Mutants of a minibinder against a bacterial DNA alkylation repair protein

The target is a bacterial DNA alkylation repair protein.

Target sequence: MTDLTEACEFVSSSLAEVGDPVKAPQMQAYMKTEMPFYGVQKAGRTPIVRELVKRFPPADGDDYERLVLALWELPHREEKYVALAVARHFKNHIAPERLHLYQRLIVEAAWSAWWDLVDEVATKLIRPLVVGYPDDTWPTVDQWVDDDDMWLRRTAVICQIGAKDATDARRLFDFCAARAHEKDFFIRKAIGWALREYARVDPEAVADFINSHLEELSGLSYREASKHIQHLVDPR

Starting binder sequence: MSKKFKNISADIFLAQFEALLPDDPRRKEMLRQLKEGIEVMEEDEGSEEANKILDRHDKLWDILRKKLKELN

Predicted complex (target, then binder):
Amino acid sequence: MTDLTEACEFVSSSLAEVGDPVKAPQMQAYMKTEMPFYGVQKAGRTPIVRELVKRFPPADGDDYERLVLALWELPHREEKYVALAVARHFKNHIAPERLHLYQRLIVEAAWSAWWDLVDEVATKLIRPLVVGYPDDTWPTVDQWVDDDDMWLRRTAVICQIGAKDATDARRLFDFCAARAHEKDFFIRKAIGWALREYARVDPEAVADFINSHLEELSGLSYREASKHIQHLVDPR
Amino acid sequence: MSKKFKNISADIFLAQFEALLPDDPRRKEMLRQLKEGIEVMEEDEGSEEANKILDRHDKLWDILRKKLKELN
């Protein structure tokens, strides 16, 4: 069992040691948040994460969840990035049993007003699950596309970005159609982004979807989805 | 102004990008262009004028996304 107190103390002290007390309040002010910062960017975090995963490998899936959550609950912004780096590092523990953890991370990342953390969970933690464990994962993600929390809906729409030939295209198109009515620009951009990326794989399928949904797709989603396949799509 | 913690609003999103904008005399105009673009995105307009607004927004977004990546 991982010594969570020692792991958390290692992360906190290491970040504080390389932190920049002049830059930290500037970074906090830039992000308009009460969440404190150490002032450590990715290059400073990378060797800390490398040592952390070497010294504190989780013994099993429950230990993995406890480690990720303990790091996630540390108060500083950089500790959120460390927690996600750990979550992504131990690929053998990325399994359907972790869906409740990842759902919590998605919802809580939105509280930080930091949407790139949501997208990281979606494309780096959820994507391996829908690709590698479709039967165990899709029932949960199917519920997320209709969840009251828009960040879970966004995750459902974008989680297959990067899956290329492994994309479940029927689900991608069904999810995009199901949320096409929303006026929220994060949802409209999610639809456009997911379709644009899948158009790199199957441009004709995406064009057929766009042409079948011209009145349902928002102008933004249409513009983004068709960006590289304009010669295949009808005008709106 | 205090915001609900479950969802990022357009106001919070704009405030974050305001903080990332350079200390530049054009800062107010850049923020105005970001806000205008979001309004166009949510009004579902497909006009030529809306597309020009979105084109300006896209260029500013790329600058800010790059700075956000450097921060993280």

All structures and all gains, losses and neutral effects described here are computed, not measured.

The first mutant puts leucine in place of Phe5, glutamate in place of Met41 and asparagine in place of Asp44. On the target, Phe5 rests on Trp111, Met41 lies against Phe185, Lys189 and Leu220, and Asp44 pairs with Arg236. With these mutations, predicted affinity stays about where it was, and the starting design is kept. Positions 41 and 44 lose their contacts, but the binder shifts and finds others, including a hydrogen bond from Gln16 to target Trp115, which may compensate.

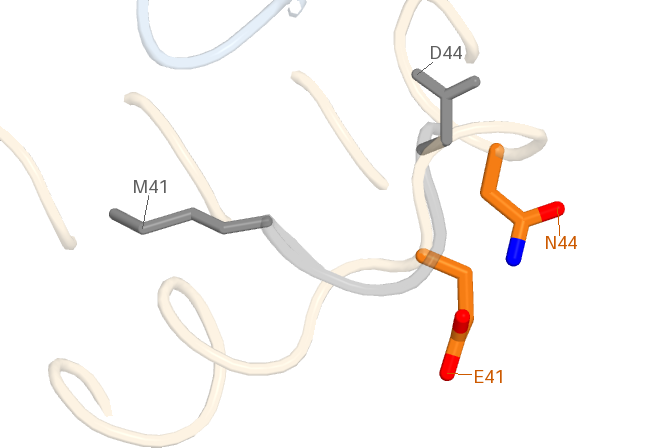
Asparagine in place of Asp44 and glutamate in place of Met41, with the old binder overlaid on the new pose; close-ups show old side chains gray, new ones orange and target residues, absent here, blue. Here and below, any dashes link polar atoms that lie close in one sampled model; the discussion ignores those that don't recur across predictions.

The next mutant has leucine in place of Ile38, isoleucine in place of Met41 and phenylalanine in place of Glu42, all second-helix positions touching target Phe185. Engagement will likely be preserved, and the mutations are not adopted. Leu38 and Ile41 still cover Phe185, suggesting that other aliphatic side chains serve there, while Phe42 meets target Lys183.

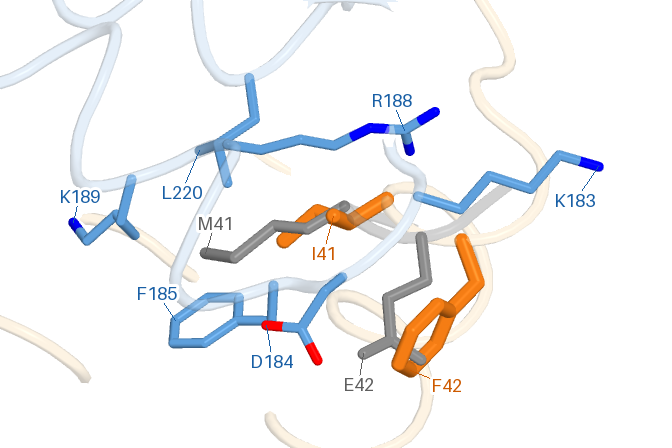
Isoleucine in place of Met41 and phenylalanine in place of Glu42, with target Lys183, Phe185 and Leu220.

Aspartate is tried in place of Asn7, a loop residue that grazes target Asp149 and Trp151. Binding is predicted to weaken relative to the starting design. The mutant cannot be placed reliably, perhaps because its new negative charge repels Asp149.

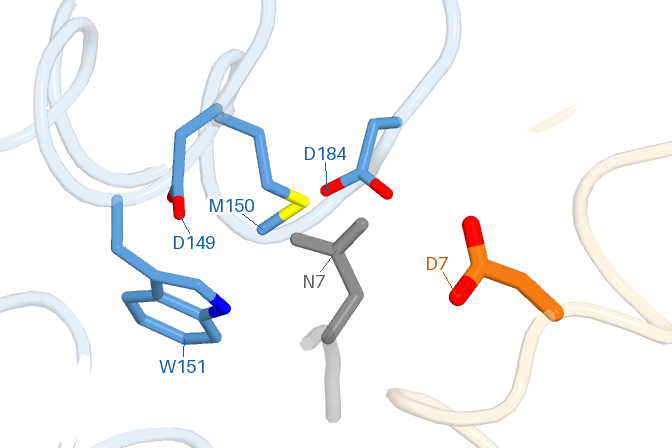
Aspartate in place of Asn7, overlaid on the earlier pose, with target Asp149 and Trp151.

Another mutant carries phenylalanine in place of Glu43, tyrosine in place of Glu70 and threonine in place of Leu71. Glu43 brushes target Arg188, the Glu70 backbone bonds to target Gln41, and Leu71 skims target Met27 and Met31. With these mutations, computed affinity falls. The binding pose is uncertain, and such light original contacts do not explain the loss.

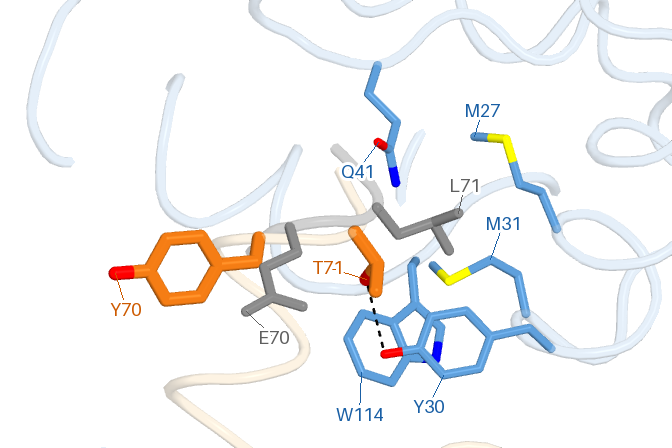
Threonine in place of Leu71 and tyrosine in place of Glu70, with target Met27, Met31 and Gln41.

Valine in place of Glu43 is combined with phenylalanine in place of Leu54 and aspartate in place of Glu70. Leu54, in the third helix, lies against target Arg223, while the others meet target Arg188 and Gln41 as before. Engagement will likely be impaired. No dependable pose emerges; the larger ring may crowd Arg223, but no mutation is isolated.

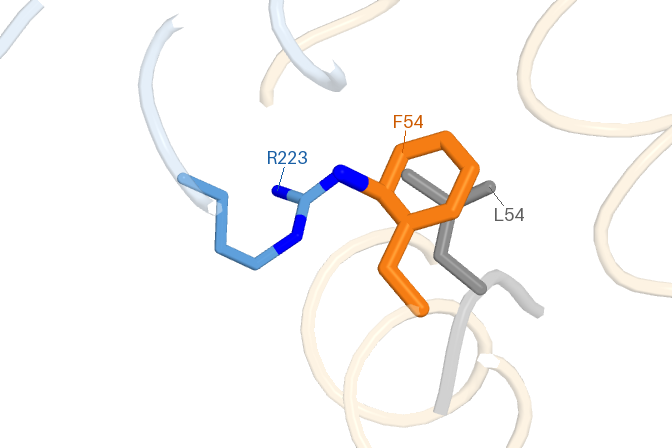
Phenylalanine in place of Leu54, with target Arg223.

The next mutant has aspartate in place of Phe13 and leucine in place of Asp55. Phe13, in the first helix, sits among target Trp115, Phe185 and Phe186, and Asp55 forms a salt bridge with target Arg223. Predicted binding is weaker than for the starting design. The model finds no convincing placement, plausibly because a charge suits the aromatic patch poorly and leucine cannot pair with arginine.

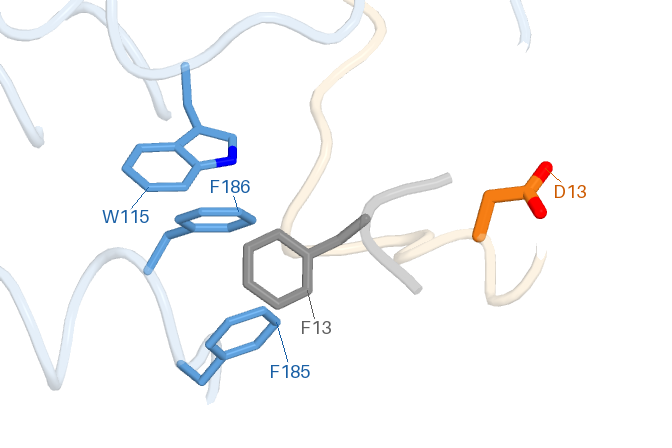
Aspartate in place of Phe13, overlaid on the earlier pose, with target Trp115, Phe185 and Phe186.

Leucine in place of Ile8 comes with aspartate in place of Asn72. Ile8 nestles among target Ala110, Trp115, Trp151 and Phe186, and the terminal Asn72 hydrogen-bonds to target Tyr81 and Asp116. Predicted affinity holds roughly steady, so the starting design stays. Leu8 makes no lasting contact, while Asp72 gains a salt bridge with target Arg45, a possible trade-off.

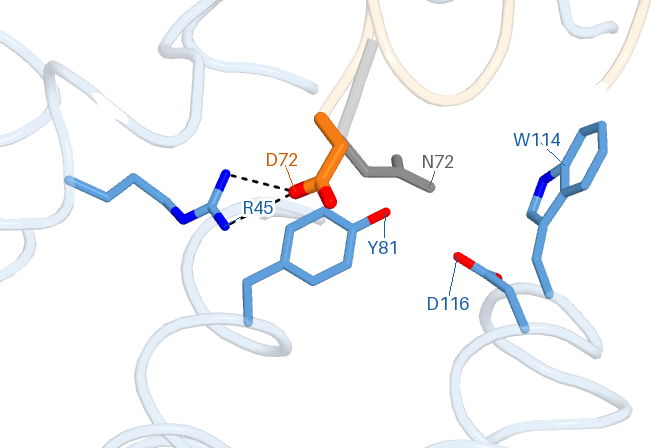
Aspartate in place of Asn72, with target Arg45, Tyr81 and Asp116.

Arginine is tried in place of Asn7, at the edge of target Asp149 and Trp151. Engagement will likely be enhanced, and this mutant becomes the best design so far. Arg7 lies against target Trp111 and forms a salt bridge with Asp149. Given the opposite result with aspartate, this site appears to favor positive charge.

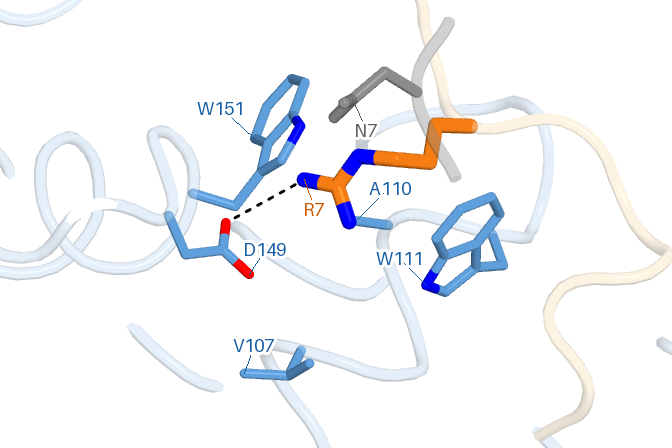
Arginine in place of Asn7, with the old binder overlaid on the new pose, beside target Trp111 and Asp149.

The following mutant adds leucine in place of Ala10, which touches target Phe185, and arginine in place of Asn72, which bonds to target Arg45 and Tyr81. Predicted binding improves on the best design so far, and both mutations are carried forward. Leu10 offers Phe185 a larger nonpolar surface, and Arg72 pairs with target Asp116 and Glu120 despite the nearby positive Arg45. Either mutation could account for the gain.

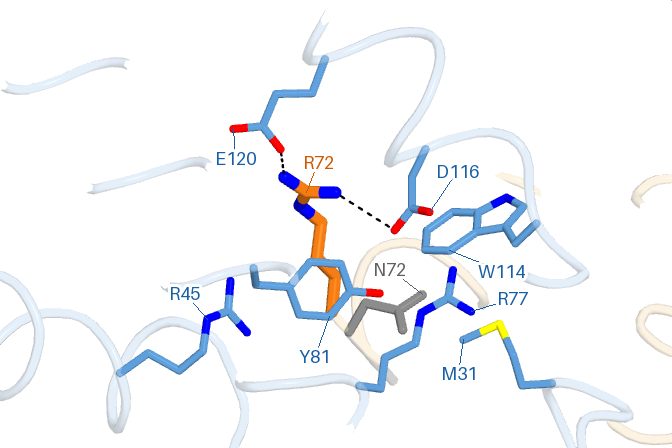
Arginine in place of Asn72, with target Arg45, Tyr81, Asp116 and Glu120.

Phenylalanine is tested in place of Lys6, whose backbone bonds to that of target Ala113. With this mutation, modelled affinity falls. The bond survives, so the contacts leave the decline unexplained.

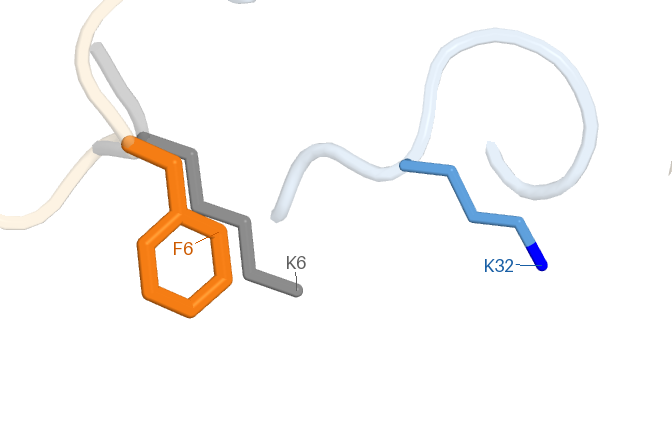
Phenylalanine in place of Lys6, with target Lys32.

Glutamate goes in place of Lys3, a loop residue resting on target Trp111. Engagement will likely be preserved, and Lys3 is retained. Glu3 rests on the same ring, suggesting that charge matters little here.

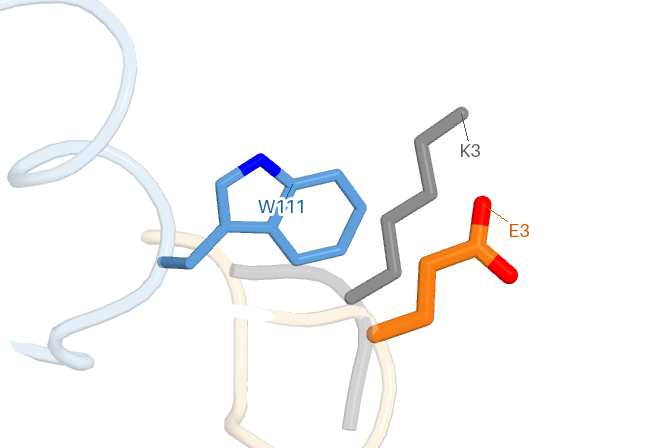
Glutamate in place of Lys3, with target Trp111.

The next mutant has glutamate in place of both Asn51, which grazes target Arg223, and Asp55, which pairs with it. Predicted binding is essentially level with the best design so far, which stands. Glu51 takes over the salt bridge as Glu55 withdraws, so the interaction seems merely to move along the helix.

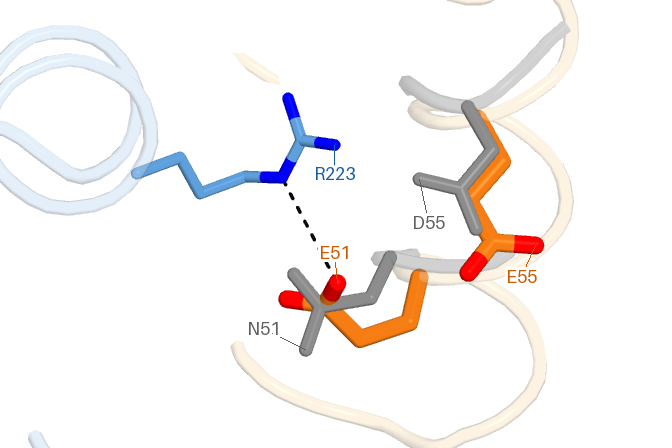
Glutamate in place of Asn51 and Asp55, with target Arg223.

Proline in place of Lys3 is combined with glutamate in place of Ile8 and aspartate in place of Leu68. On the target, Lys3 touches Trp111, Ile8 fills the pocket lined by Ala110, Trp115, Trp151 and Phe186, and Leu68 covers Trp114 and Trp115. Predicted affinity falls sharply. Pro3 disengages, Glu8 keeps only part of the pocket, and Asp68 bonds to target Tyr30 instead. Placing acids on nonpolar surfaces is a likely cost, though proline may contribute.

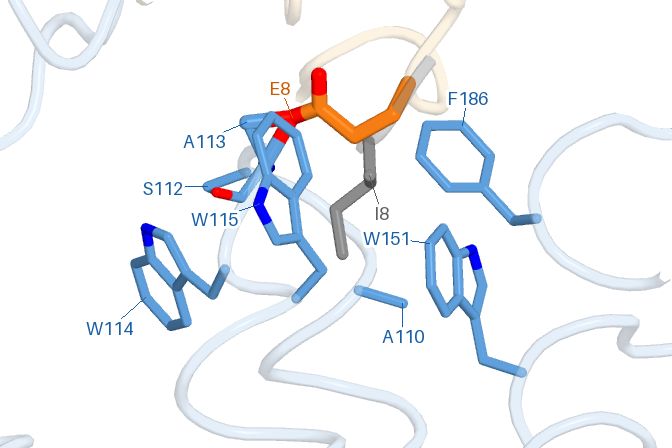
Glutamate in place of Ile8, with target Ala110, Trp115, Trp151 and Phe186.

Another mutant has isoleucine in place of Leu54, which lies against target Arg223, and proline in place of Asp58, which forms a salt bridge with it. Engagement will likely be severely impaired. Ile54 makes only glancing contact, and the bridge disappears. Proline, lacking a backbone amide hydrogen, may also distort the third helix.

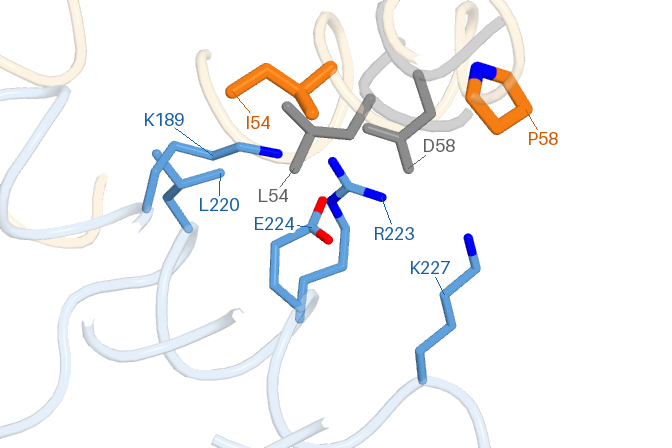
Proline in place of Asp58 and isoleucine in place of Leu54, with target Leu220, Arg223 and Glu224.

Lysine in place of Gln16 comes with asparagine in place of Gly46 and valine in place of Leu71. Gln16 hydrogen-bonds to the target backbone at Met31 and Ala113, Gly46 brushes target Arg236, and Leu71 touches target Tyr30. Predicted binding weakens relative to the best design so far. Lys16 and Val71 keep those contacts and Asn46 bonds to the Arg236 backbone, so no lost contact explains the result.

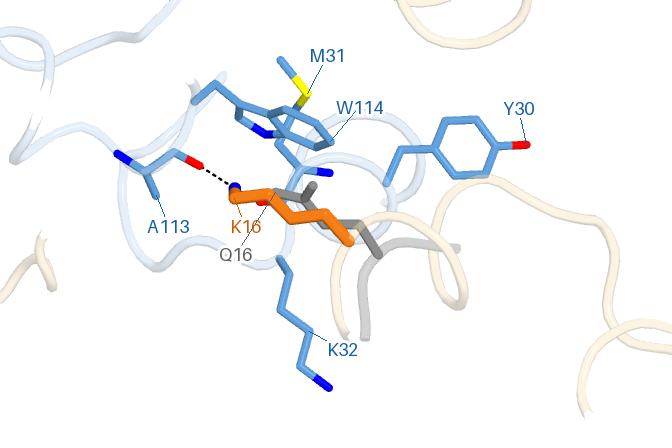
Lysine in place of Gln16, with target Met31, Lys32 and Ala113.

Asparagine in place of Gly46, beside target Arg236, is next joined by phenylalanine in place of Trp61 and lysine in place of Glu70. Trp61 contacts target Trp115, Phe185 and Lys189, and the Glu70 backbone bonds to target Gln41. Predicted affinity rises, and all three mutations enter the best design so far. Asn46 again bonds to the Arg236 backbone, Phe61 keeps Phe185 and Lys189, and Lys70 retains the backbone bond. The added bond or smaller ring may help, but their shares are unknown.

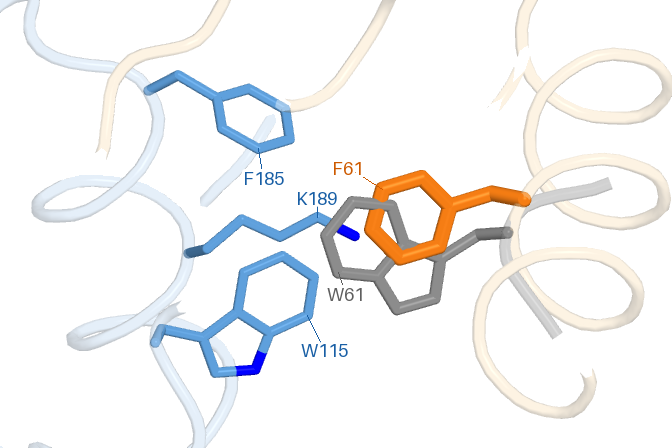
Phenylalanine in place of Trp61, with target Trp115, Phe185 and Lys189.

Lysine is then tested alone in place of Gln16, which bridges the target backbone at Met31 and Ala113. Engagement will likely be greatly impaired. Lys16 loses the Met31 bond, and binder Lys6 loses its backbone bond to Ala113. A neutral amide probably suits this site better than a positive charge beside target Lys32.

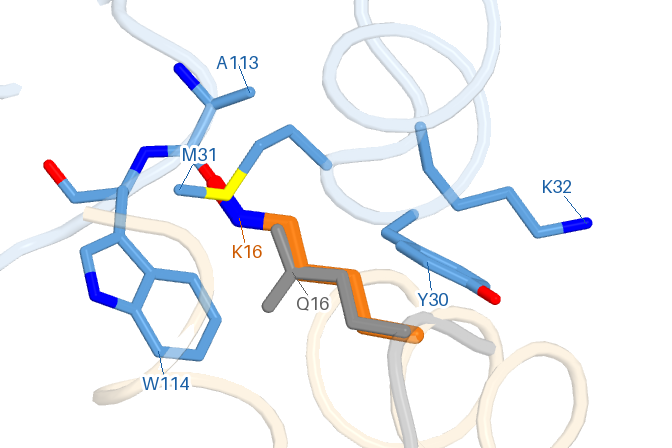
Lysine in place of Gln16, with target Met31, Lys32, Ala113 and Trp114.

Lysine in place of Gln16 is also paired with valine in place of Leu71, the residue touching target Tyr30. Predicted binding is far weaker than for the best design so far. Val71 still meets Tyr30, but Lys16 bonds to target Met31 without Ala113, and binder Met1 loses contact with target Trp72 and Lys80. Lysine, sufficient alone for a large drop, is the likely cause.

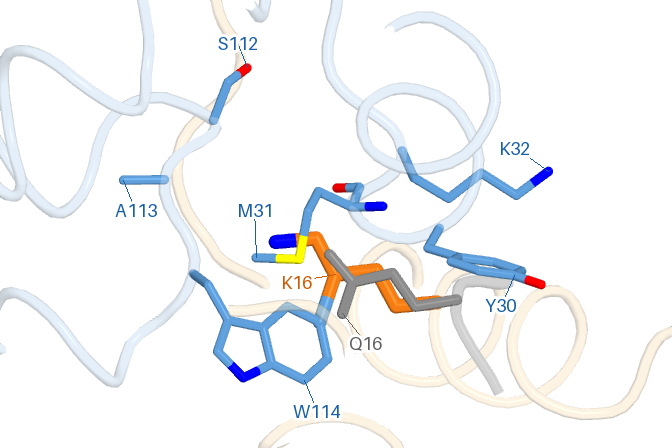
Lysine in place of Gln16, with target Tyr30, Met31, Lys32 and Ala113.

The best design overall carries Arg7, Leu10, Asn46, Phe61, Lys70 and Arg72. It has a confidently modelled interface and is predicted to bind far better than the starting design.

Final binder sequence: MSKKFKRISLDIFLAQFEALLPDDPRRKEMLRQLKEGIEVMEEDENSEEANKILDRHDKLFDILRKKLKKLR

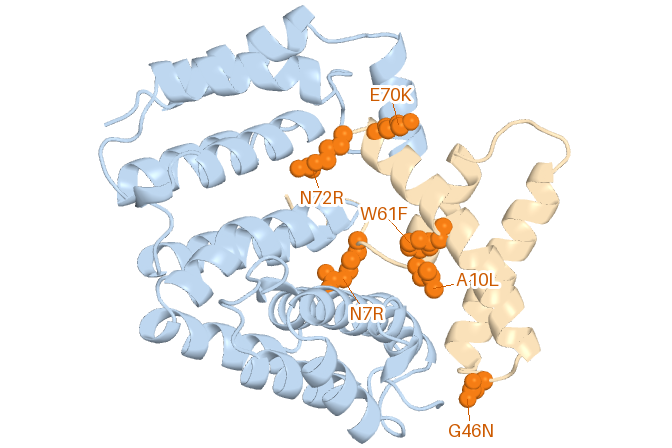
The final complex, with the target pale blue, the binder pale orange and side chains differing from the start as orange spheres.

The predictions favor nonpolar binder side chains over the target's aromatic surface: Ile8 in the pocket by Trp115, Trp151 and Phe186, residues 10, 13, 38, 41 and 61 around Phe185, and Leu68 on Trp114. They favor arginine at binder position 7, facing target Asp149, and, less certainly, at position 72, facing target Asp116 and Glu120. Polar backbone contacts are supplied by binder Gln16 at target Met31 and Ala113, and by binder Asn46 at target Arg236. Target Arg223 appears to prefer binder Leu54 and a neighboring acid on an unbroken helix.

The predictions argue against aspartate at binder position 7, phenylalanine at 6 and lysine at 16. Acids at 8, 13 or 68 and proline at 58 also look unfavorable, although each was tested only alongside other mutations.